Q: The target is acylphosphatase from Kipferlia bialata: MQAAAFRVTGRVQGVWMRKYTREAALKNGAKGYVENMPDGSVAGWAMCDAEGLSHFEAFLHEGSPGARVETVEMEPMTDTGILYILC

The starting antibody Fv, numbered sequentially along each chain: VH: EVQLVESGGGLVQPKGSLKLSCAASGFTFSNYFMNWVRQAPGKGLEWVARILNKLFNYATYYADSVKDRFTISRDDSQSMLYLQMNNLKTEDTAMYYCVREEHVPGYNLDGRYLDYWGQGTLVTVSA VL: DIQMTQSTSSLSASLGDRVTISCRASQDIDYALNWYQQKPDGTVKVLIYYASELQSGVPSRFSGSGSGTDYSLTISNLEQEDIATYFCQQSESDLGTFGGGTKLEIK

Computed backbone of the complex, before any changes:
């Protein structure tokens, strides 16, 4: 199991991005959290096996049908304490 | 065991300022998103302000009715939540609740709810 | 903002009754709907989150249902302690807005 924090920029709010992100996570067995940020980005964290996390990252680059994704930042998470609390 | 205790309410004149505090205990405060919710006398509940944790850069959100007048902040080392209220109006008269935000476990990446509420502190804005 | 409408502001029922409180969103909120109970002394607690999930410690006589724009809270076998005002709240947008509340009285 691997965990990563992510941040997605572009036209990614108001286009059902969080809903499609949830569906992509379920498809890949991921747990986590996603938030619409005040600066217009979508950010969160996800945890699953390496293959699932790779597929999830591929979704973030594509985005929801109405989205226009500009950047995807993914960083490994090393603070496992917060993952236990949120899960 | 989870406790949220608000303080700092009182009577203030229009255009005045007031700072509310909320002391948190019984949980790891720094991990949680925190909120202020208010209820005017005889009225319903209104979300006022929200602040995220360190992972999300302490991002803040405000209701339009209070934007640019209210500032939410937190001190994780002291487990304290604050609401600075400036340029107060009579419509700001309400009971102000400190509220903890919890997230839906497992597969619901965007589910969230307000699981623990303080008992409130009353703010009265009257000439 | 997403407006939340609870069309019934006050409801009277008898002990043991089954009551349903409705909540309507101005747009699709995709199950991002919570229910709160406010007792007469002002204390507030969450009953249901994510439309139908029962909070730990809440009696199973409370249940939630709905989808899209229309949601309901059902209380079966009404008890004296259920005298309260019930609020729905959407959490789909950045702004978690509340319905106007439904005050439940037992006659």
């Amino acid at each position: 199991m691997q965990a990563a924090a992510f941040r997605v920029t572009g036209r990614v709010q108001g286009v059902w991005m969080r809903k499609y992100t949830r569906e992509a996570a379920l498809k890949n067995g991921a747990k986590g959290y996603v938030e619409n940020m005040p600066d217009g980005s979508v950010a969160g964290w996800a945890m699953c096996d390496a293959e699932g996390l790779s597929h999830f990252e591929a979704f973030l680059h594509e985005g929801s049908p109405g989205a226009r994704v500009e950047t995807v930042e993914m960083e490994p998470m090393t603070d496992t304490g917060i993952l236990y609390i949120l899960c | 065991e989870v406790q949220l205790v608000e303080s700092g309410g009182g009577l203030v004149q229009p255009k005045g300022s007031l700072k509310l505090s909320c002391a948190a205990s019984g949980f790891t405060f720094s991990n949680y998103f925190m909120n202020w919710v208010r209820q005017a006398p005889g009225k319903g509940l209104e979300w006022v302000a929200r602040i995220l944790n360190k992972l999300f850069n302490y991002a803040t959100y405000y209701a339009d009715s209070v934007k640019d007048r209210f500032t939410i902040s937190r001190d994780d080392s002291q487990s304290m939540l604050y609401l600075q209220m400036n340029n107060l109006k009579t419509e700001d008269t309400a009971m102000y609740y400190c509220v903890r935000e919890e997230h839906v476990p497992g597969y619901n990446l965007d589910g969230r709810y307000l699981d623990y509420w303080g008992q409130g502190t009353l703010v009265t804005v009257s000439a | 903002d997403i407006q939340m409408t609870q069309s019934t502001s006050s409801l009277s029922a008898s002990l043991g009754d089954r009551v349903t409180i409705s909540c309507r969103a101005s747009q699709d909120i995709d199950y991002a709907l919570n229910w709160y109970q406010q007792k007469p002394d002002g204390t507030v607690k969450v009953l249901i989150y994510y439309a139908s999930e029962l909070q730990s410690g809440v009696p199973s006589r409370f249940s939630g249902s709905g989808s899209g724009t229309d949601y309901s809270l059902t209380i079966s076998n009404l008890e004296q302690e259920d005298i309260a005002t019930y609020f729905c709240q959407q959490s789909e947008s950045d702004l978690g807005t509340f319905g106007g509340g439904t005050k439940l009285e037992i006659k």

A: All structures and binding outcomes here are computed predictions, and none has been measured.

Q: VH F33 packs on target Y33, and VH G106 grazes target K31 and G32. Is F33R/G106A a predicted upgrade or downgrade?

A: A downgrade. The arginine packs on and hydrogen-bonds to target Y33, while the alanine brushes target L26. Either change could be responsible.

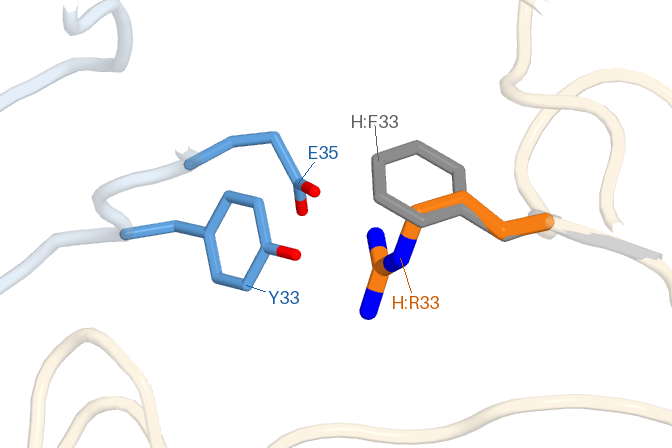
VH F33R by target Y33 and E35, with the old side chain gray, the new one orange and the target blue. Dashes in these pictures mark polar contacts in a single prediction; the text counts only contacts that most of the models share.

Q: True or false: VH F33W, enlarging that ring on target Y33, would boost predicted affinity.

A: False; it falls sharply. Tryptophan reaches target E35 as well, but VH L52, F56 and Y61 lose their contacts with that glutamate. The larger ring probably crowds its neighbors.

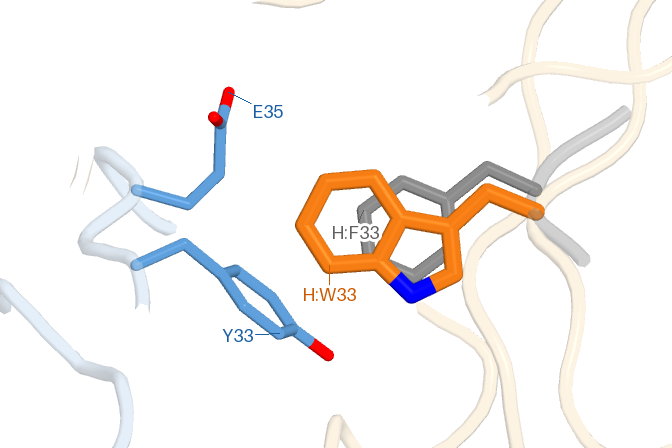
VH F33W by target Y33 and E35.

Q: VH L55 skims target W45, M77 and I82; VL D94 sits near the like-charged target E35. Should I expect L55I/D94Q to leave binding intact?

A: No, expect it to weaken. Glutamine hydrogen-bonds to the backbone of target N36 and M37, but isoleucine only grazes target M77. Poorer fit at VH 55 may outweigh the new bonds.

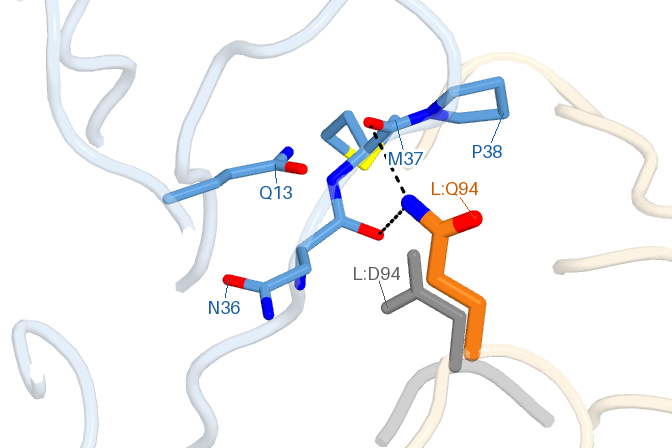
VL D94Q by target Q13, N36, M37 and P38.

Q: VH R50 hydrogen-bonds to target Y33 and salt-bridges target E35. Does R50S leave predicted binding unchanged?

A: No, it drops steeply, and the mutant has no reliable pose. Serine is short and uncharged, so it presumably cannot replace that anchor.

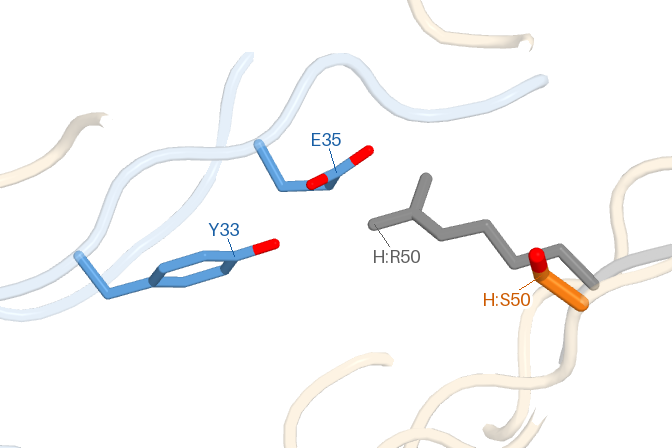
VH R50S with target Y33 and E35.

Q: VH L55 lightly touches target W45, M77 and I82, and VH G111 grazes target Y33. With L55F/G111K as the only difference, would modelled binding stay the same?

A: No, it would increase, and this becomes the working design. Phenylalanine packs on target A5, G44, W45 and M77. The lysine lies near the like-charged target R22, and VH D110 loses its salt bridge to target R18. Filling the hydrophobic patch is the likelier benefit, though the changes come together.

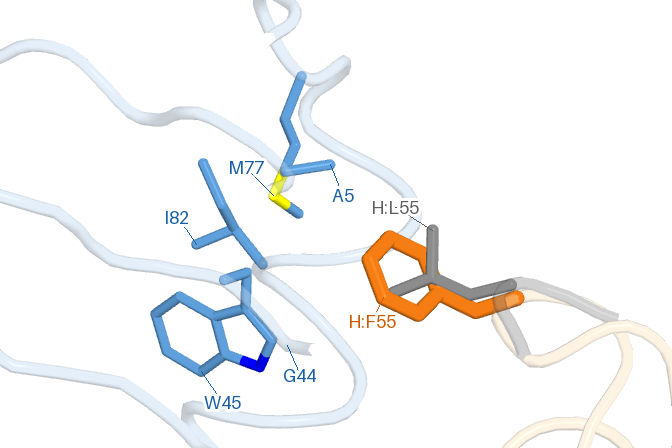
VH L55F by target A5, G44, W45, M77 and I82.

Q: VL Y50 now just brushes target R22. Is Y50F a predicted upgrade or downgrade?

A: A large downgrade. Phenylalanine makes no stable target contact. The missing hydroxyl may matter, since it hydrogen-bonds to target R22 in the starting design, but so light a contact hardly explains the size of the loss.

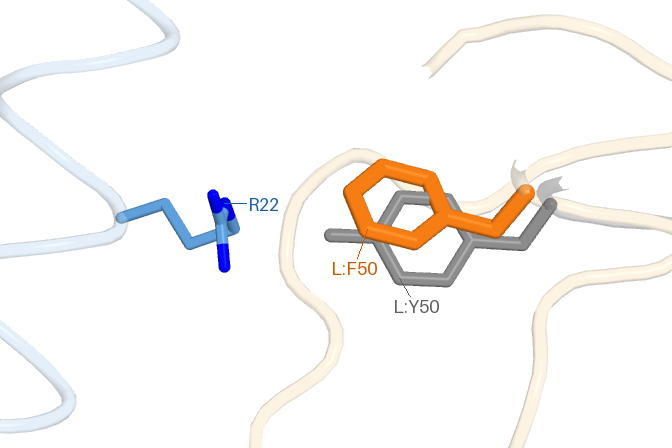
VL Y50F by target R22.

Q: VH F33 packs on target Y33, and VH R50 pairs with target E35. True or false: F33Y/R50K would raise predicted affinity.

A: False; it falls a long way. The tyrosine packs on and hydrogen-bonds to target E35, but the lysine finds no lasting partner, and VH L109 loses its backbone bond to target V34. Charge alone may not replace arginine's reach, though the tyrosine could share the blame.

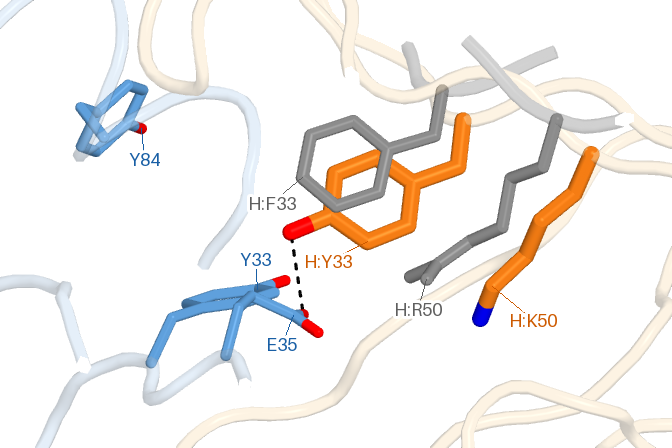
VH F33Y/R50K by target Y33, E35 and Y84.

Q: VL D30 packs on target K19 and salt-bridges target R22. Should I expect D30N to preserve binding or change it?

A: Change it, much for the worse in the prediction. Asparagine only grazes target R22, and VH D110 regaining its bridge to target R18 does not compensate. This basic helix appears to need the negative charge.

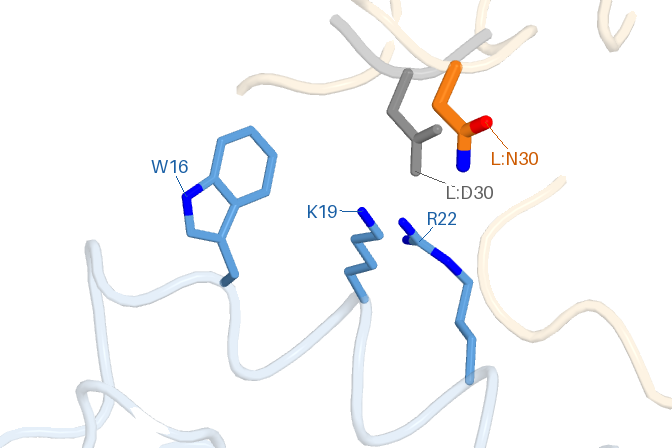
VL D30N by target W16, K19 and R22.

Q: VH L109 packs on target A25, G32, Y33 and V34, with a backbone hydrogen bond to V34. Does L109W leave computed binding unchanged?

A: No, it goes up, and the change joins the working design. Tryptophan keeps those contacts, adds target F6, T21, R22, A30, K31, A46 and F56, and hydrogen-bonds to the target A30 backbone. It seems to fill a pocket between helix and strands that leucine only partly occupies. Meanwhile, VL D30 moves its salt bridge from target R22 to K19.

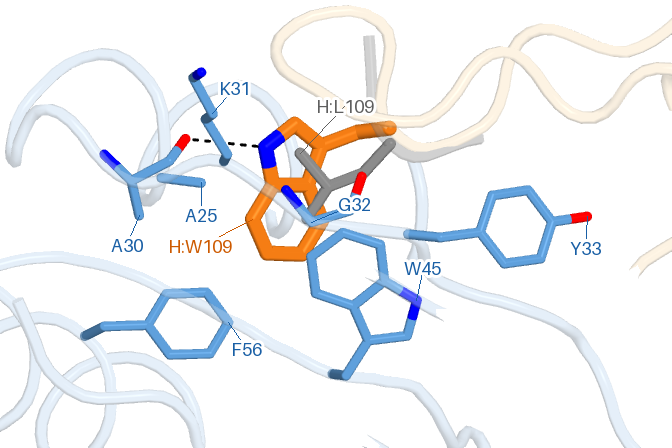
VH L109W among target A25, A30, K31, G32, Y33, W45 and F56.

Q: VH L52 packs on target E35 and M37. If L52K were the only difference, would predicted binding hold steady?

A: No, it would decrease greatly, leaving no dependable pose. Despite the nearby glutamate, burying a charge in this packed spot is probably costly.

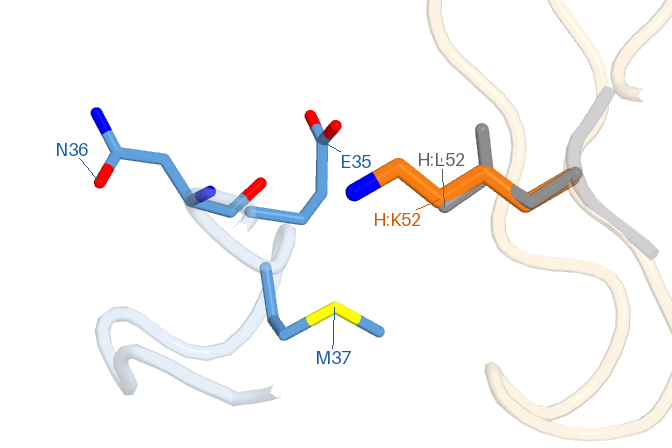
VH L52K, overlaid on the earlier design's pose, by target E35, N36 and M37.

Q: VH F56 lies against target Y33, E35, M37, A43 and G44. Is F56W a predicted upgrade or downgrade?

A: A severe downgrade. Tryptophan touches the same residues, but VH L52 loses target M37, VH F55 loses target A5, and VH N31 loses target Y84. The extra bulk seems to dislodge other contacts.

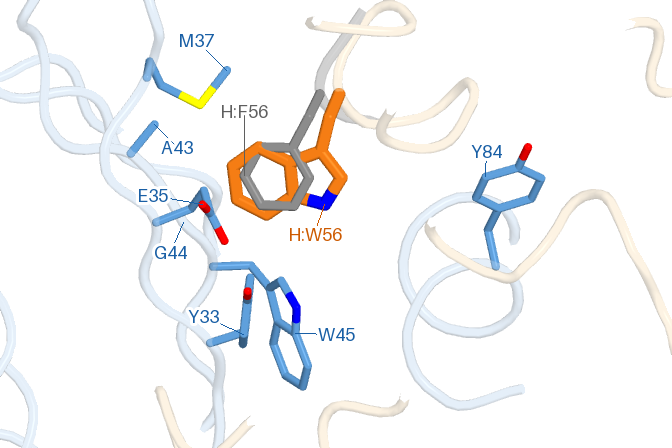
VH F56W by target Y33, E35, M37, A43, G44, W45 and Y84.

Q: VH N31 rests on target Y84, and VH W109 fills its pocket. True or false: N31L/W109Q would boost predicted affinity.

A: False; it plunges. Leucine still packs on target Y84, but glutamine merely brushes target R22. The emptied pocket is the likely cause, although neither change is isolated.

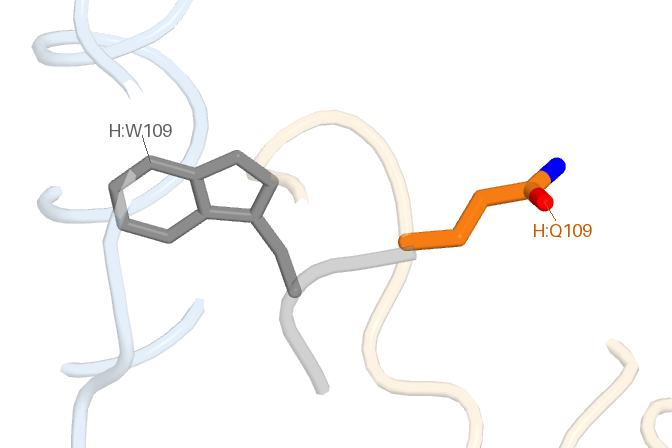
VH W109Q, with the old binder overlaid on the new pose and no target residue near enough to draw.

Q: Besides VH W109 in its pocket, there is VH R112 near the like-charged target R18. Should I expect W109L/R112Y to leave binding intact?

A: No, expect a large loss. Leucine retreats to target A25, G32, Y33 and V34, and tyrosine makes no consistent contact. Undoing the tryptophan gain probably explains some of this; the tyrosine's share is unclear.

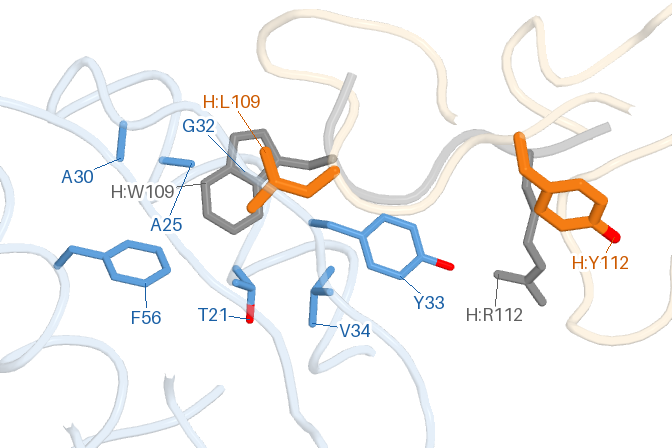
VH W109L/R112Y with target T21, A25, A30, G32, Y33, V34 and F56.

Q: VL D94 still sits near target E35. Does D94E leave predicted binding unchanged?

A: Yes, roughly, so the working design keeps aspartate. The longer glutamate salt-bridges target R18 and both packs on and hydrogen-bonds to target N36. Such polar contacts may only repay the cost of shedding water.

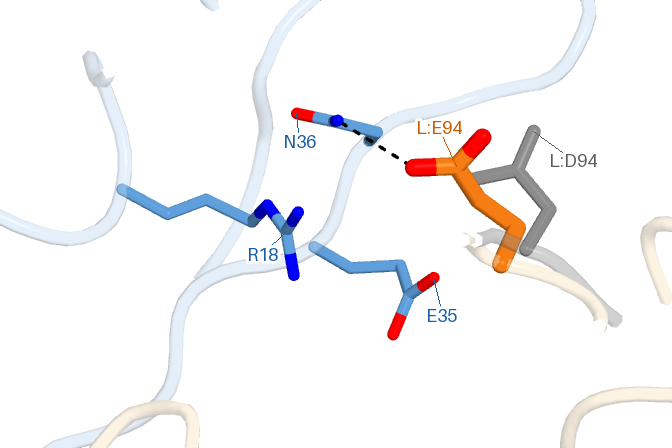
VL D94E by target R18, E35 and N36.

Q: VH A59 packs on target P38. If A59L came with D94F at that VL site near target E35, would modelled binding stay the same?

A: No, it would fall steeply. Leucine stays on target P38 and phenylalanine packs on target N36 and M37, but VH L52 loses target M37, and VH N31 and F55 lose target Y84. Added bulk at either site may shift the binder.

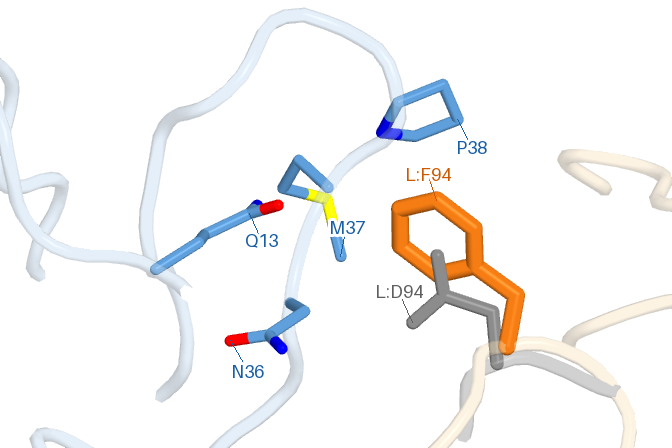
VL D94F by target Q13, N36, M37 and P38.

Q: Returning to VH F33 on target Y33 and VL D94 near target E35, is F33K/D94V a predicted upgrade or downgrade?

A: A downgrade. Lysine packs on target Y33 and valine on target N36, while VH N31 loses target Y84. Lysine may pack less well than a phenyl ring, but the valine could also contribute.

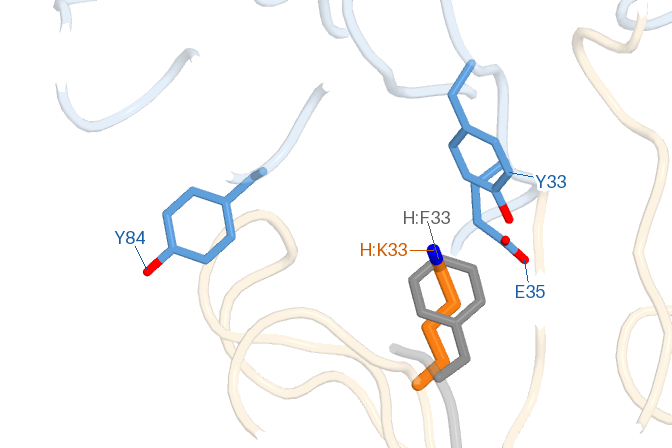
VH F33K by target Y33, E35 and Y84.

Q: VH N31 touches target Y84, and VH F55 covers target A5, G44, W45, M77 and Y84. True or false: N31L/F55L would raise predicted affinity.

A: False; it goes down. VH L31 packs on target Y84 and I85, but VH L55 holds only target W45 and I82. Thinner coverage of the patch is a plausible cause.

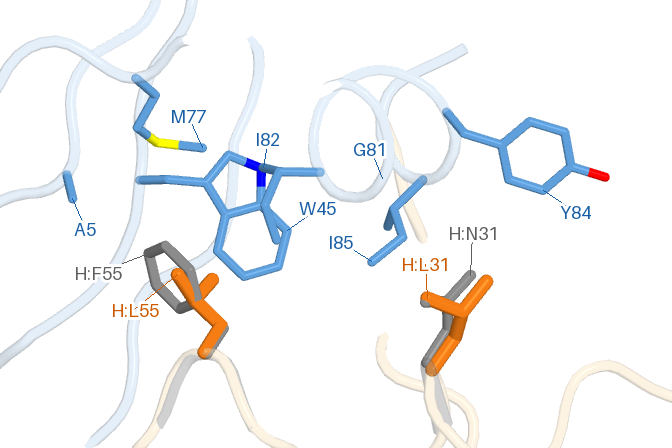
VH N31L/F55L by target A5, W45, M77, G81, I82, Y84 and I85.

Q: Should I expect VH F55I alone, on that same patch around target W45, to preserve binding or change it?

A: Change it, with a large predicted loss. Isoleucine only skims target W45 and M77. This single change suggests that the patch needs the ring's reach and flat shape, beyond simple hydrophobicity.

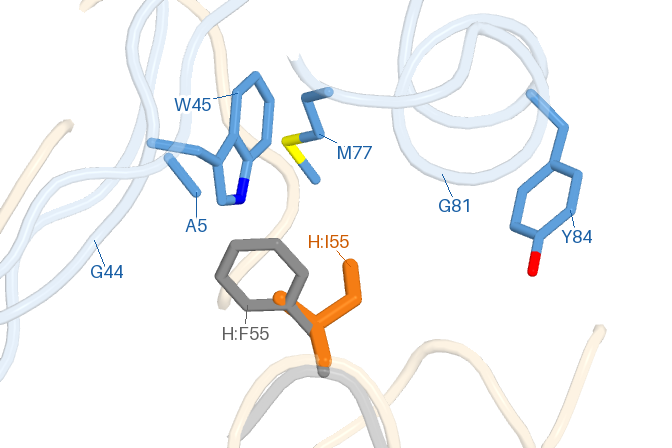
VH F55I by target A5, G44, W45, M77, G81 and Y84.

Q: Which design is best overall?

A: The one carrying VH L55F/L109W/G111K, predicted to bind far better than the start, with a confidently modelled interface: VH: EVQLVESGGGLVQPKGSLKLSCAASGFTFSNYFMNWVRQAPGKGLEWVARILNKFFNYATYYADSVKDRFTISRDDSQSMLYLQMNNLKTEDTAMYYCVREEHVPGYNWDKRYLDYWGQGTLVTVSA VL: DIQMTQSTSSLSASLGDRVTISCRASQDIDYALNWYQQKPDGTVKVLIYYASELQSGVPSRFSGSGSGTDYSLTISNLEQEDIATYFCQQSESDLGTFGGGTKLEIK

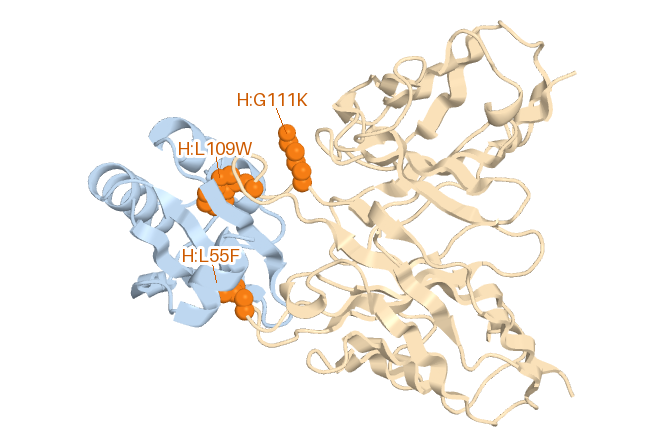
The final complex, with the target pale blue, the binder pale orange and side chains that differ from the start as orange spheres.

Q: What does this target want from a binder?

A: The predictions favor aromatic side chains sized to their sites: tryptophan at VH 109 in the pocket by target A25, V34 and F56, and phenylalanine at VH 55 on the patch around target W45. Along target Y33, E35 and M37, they favor phenylalanine at VH 33 and 56 and leucine at VH 52.

They also favor arginine at VH 50 against target E35, and aspartate at VL 30 and tyrosine at VL 50 facing target K19 and R22. VL 94 accepts either acid, and the value of VH K111 is unresolved.

They disfavor tryptophan at VH 33 or 56, lysine at VH 52, smaller side chains at VH 55 or 109, and removing the charge at VH 50 or VL 30. A new contact offers little predicted benefit when it costs the neighboring ones.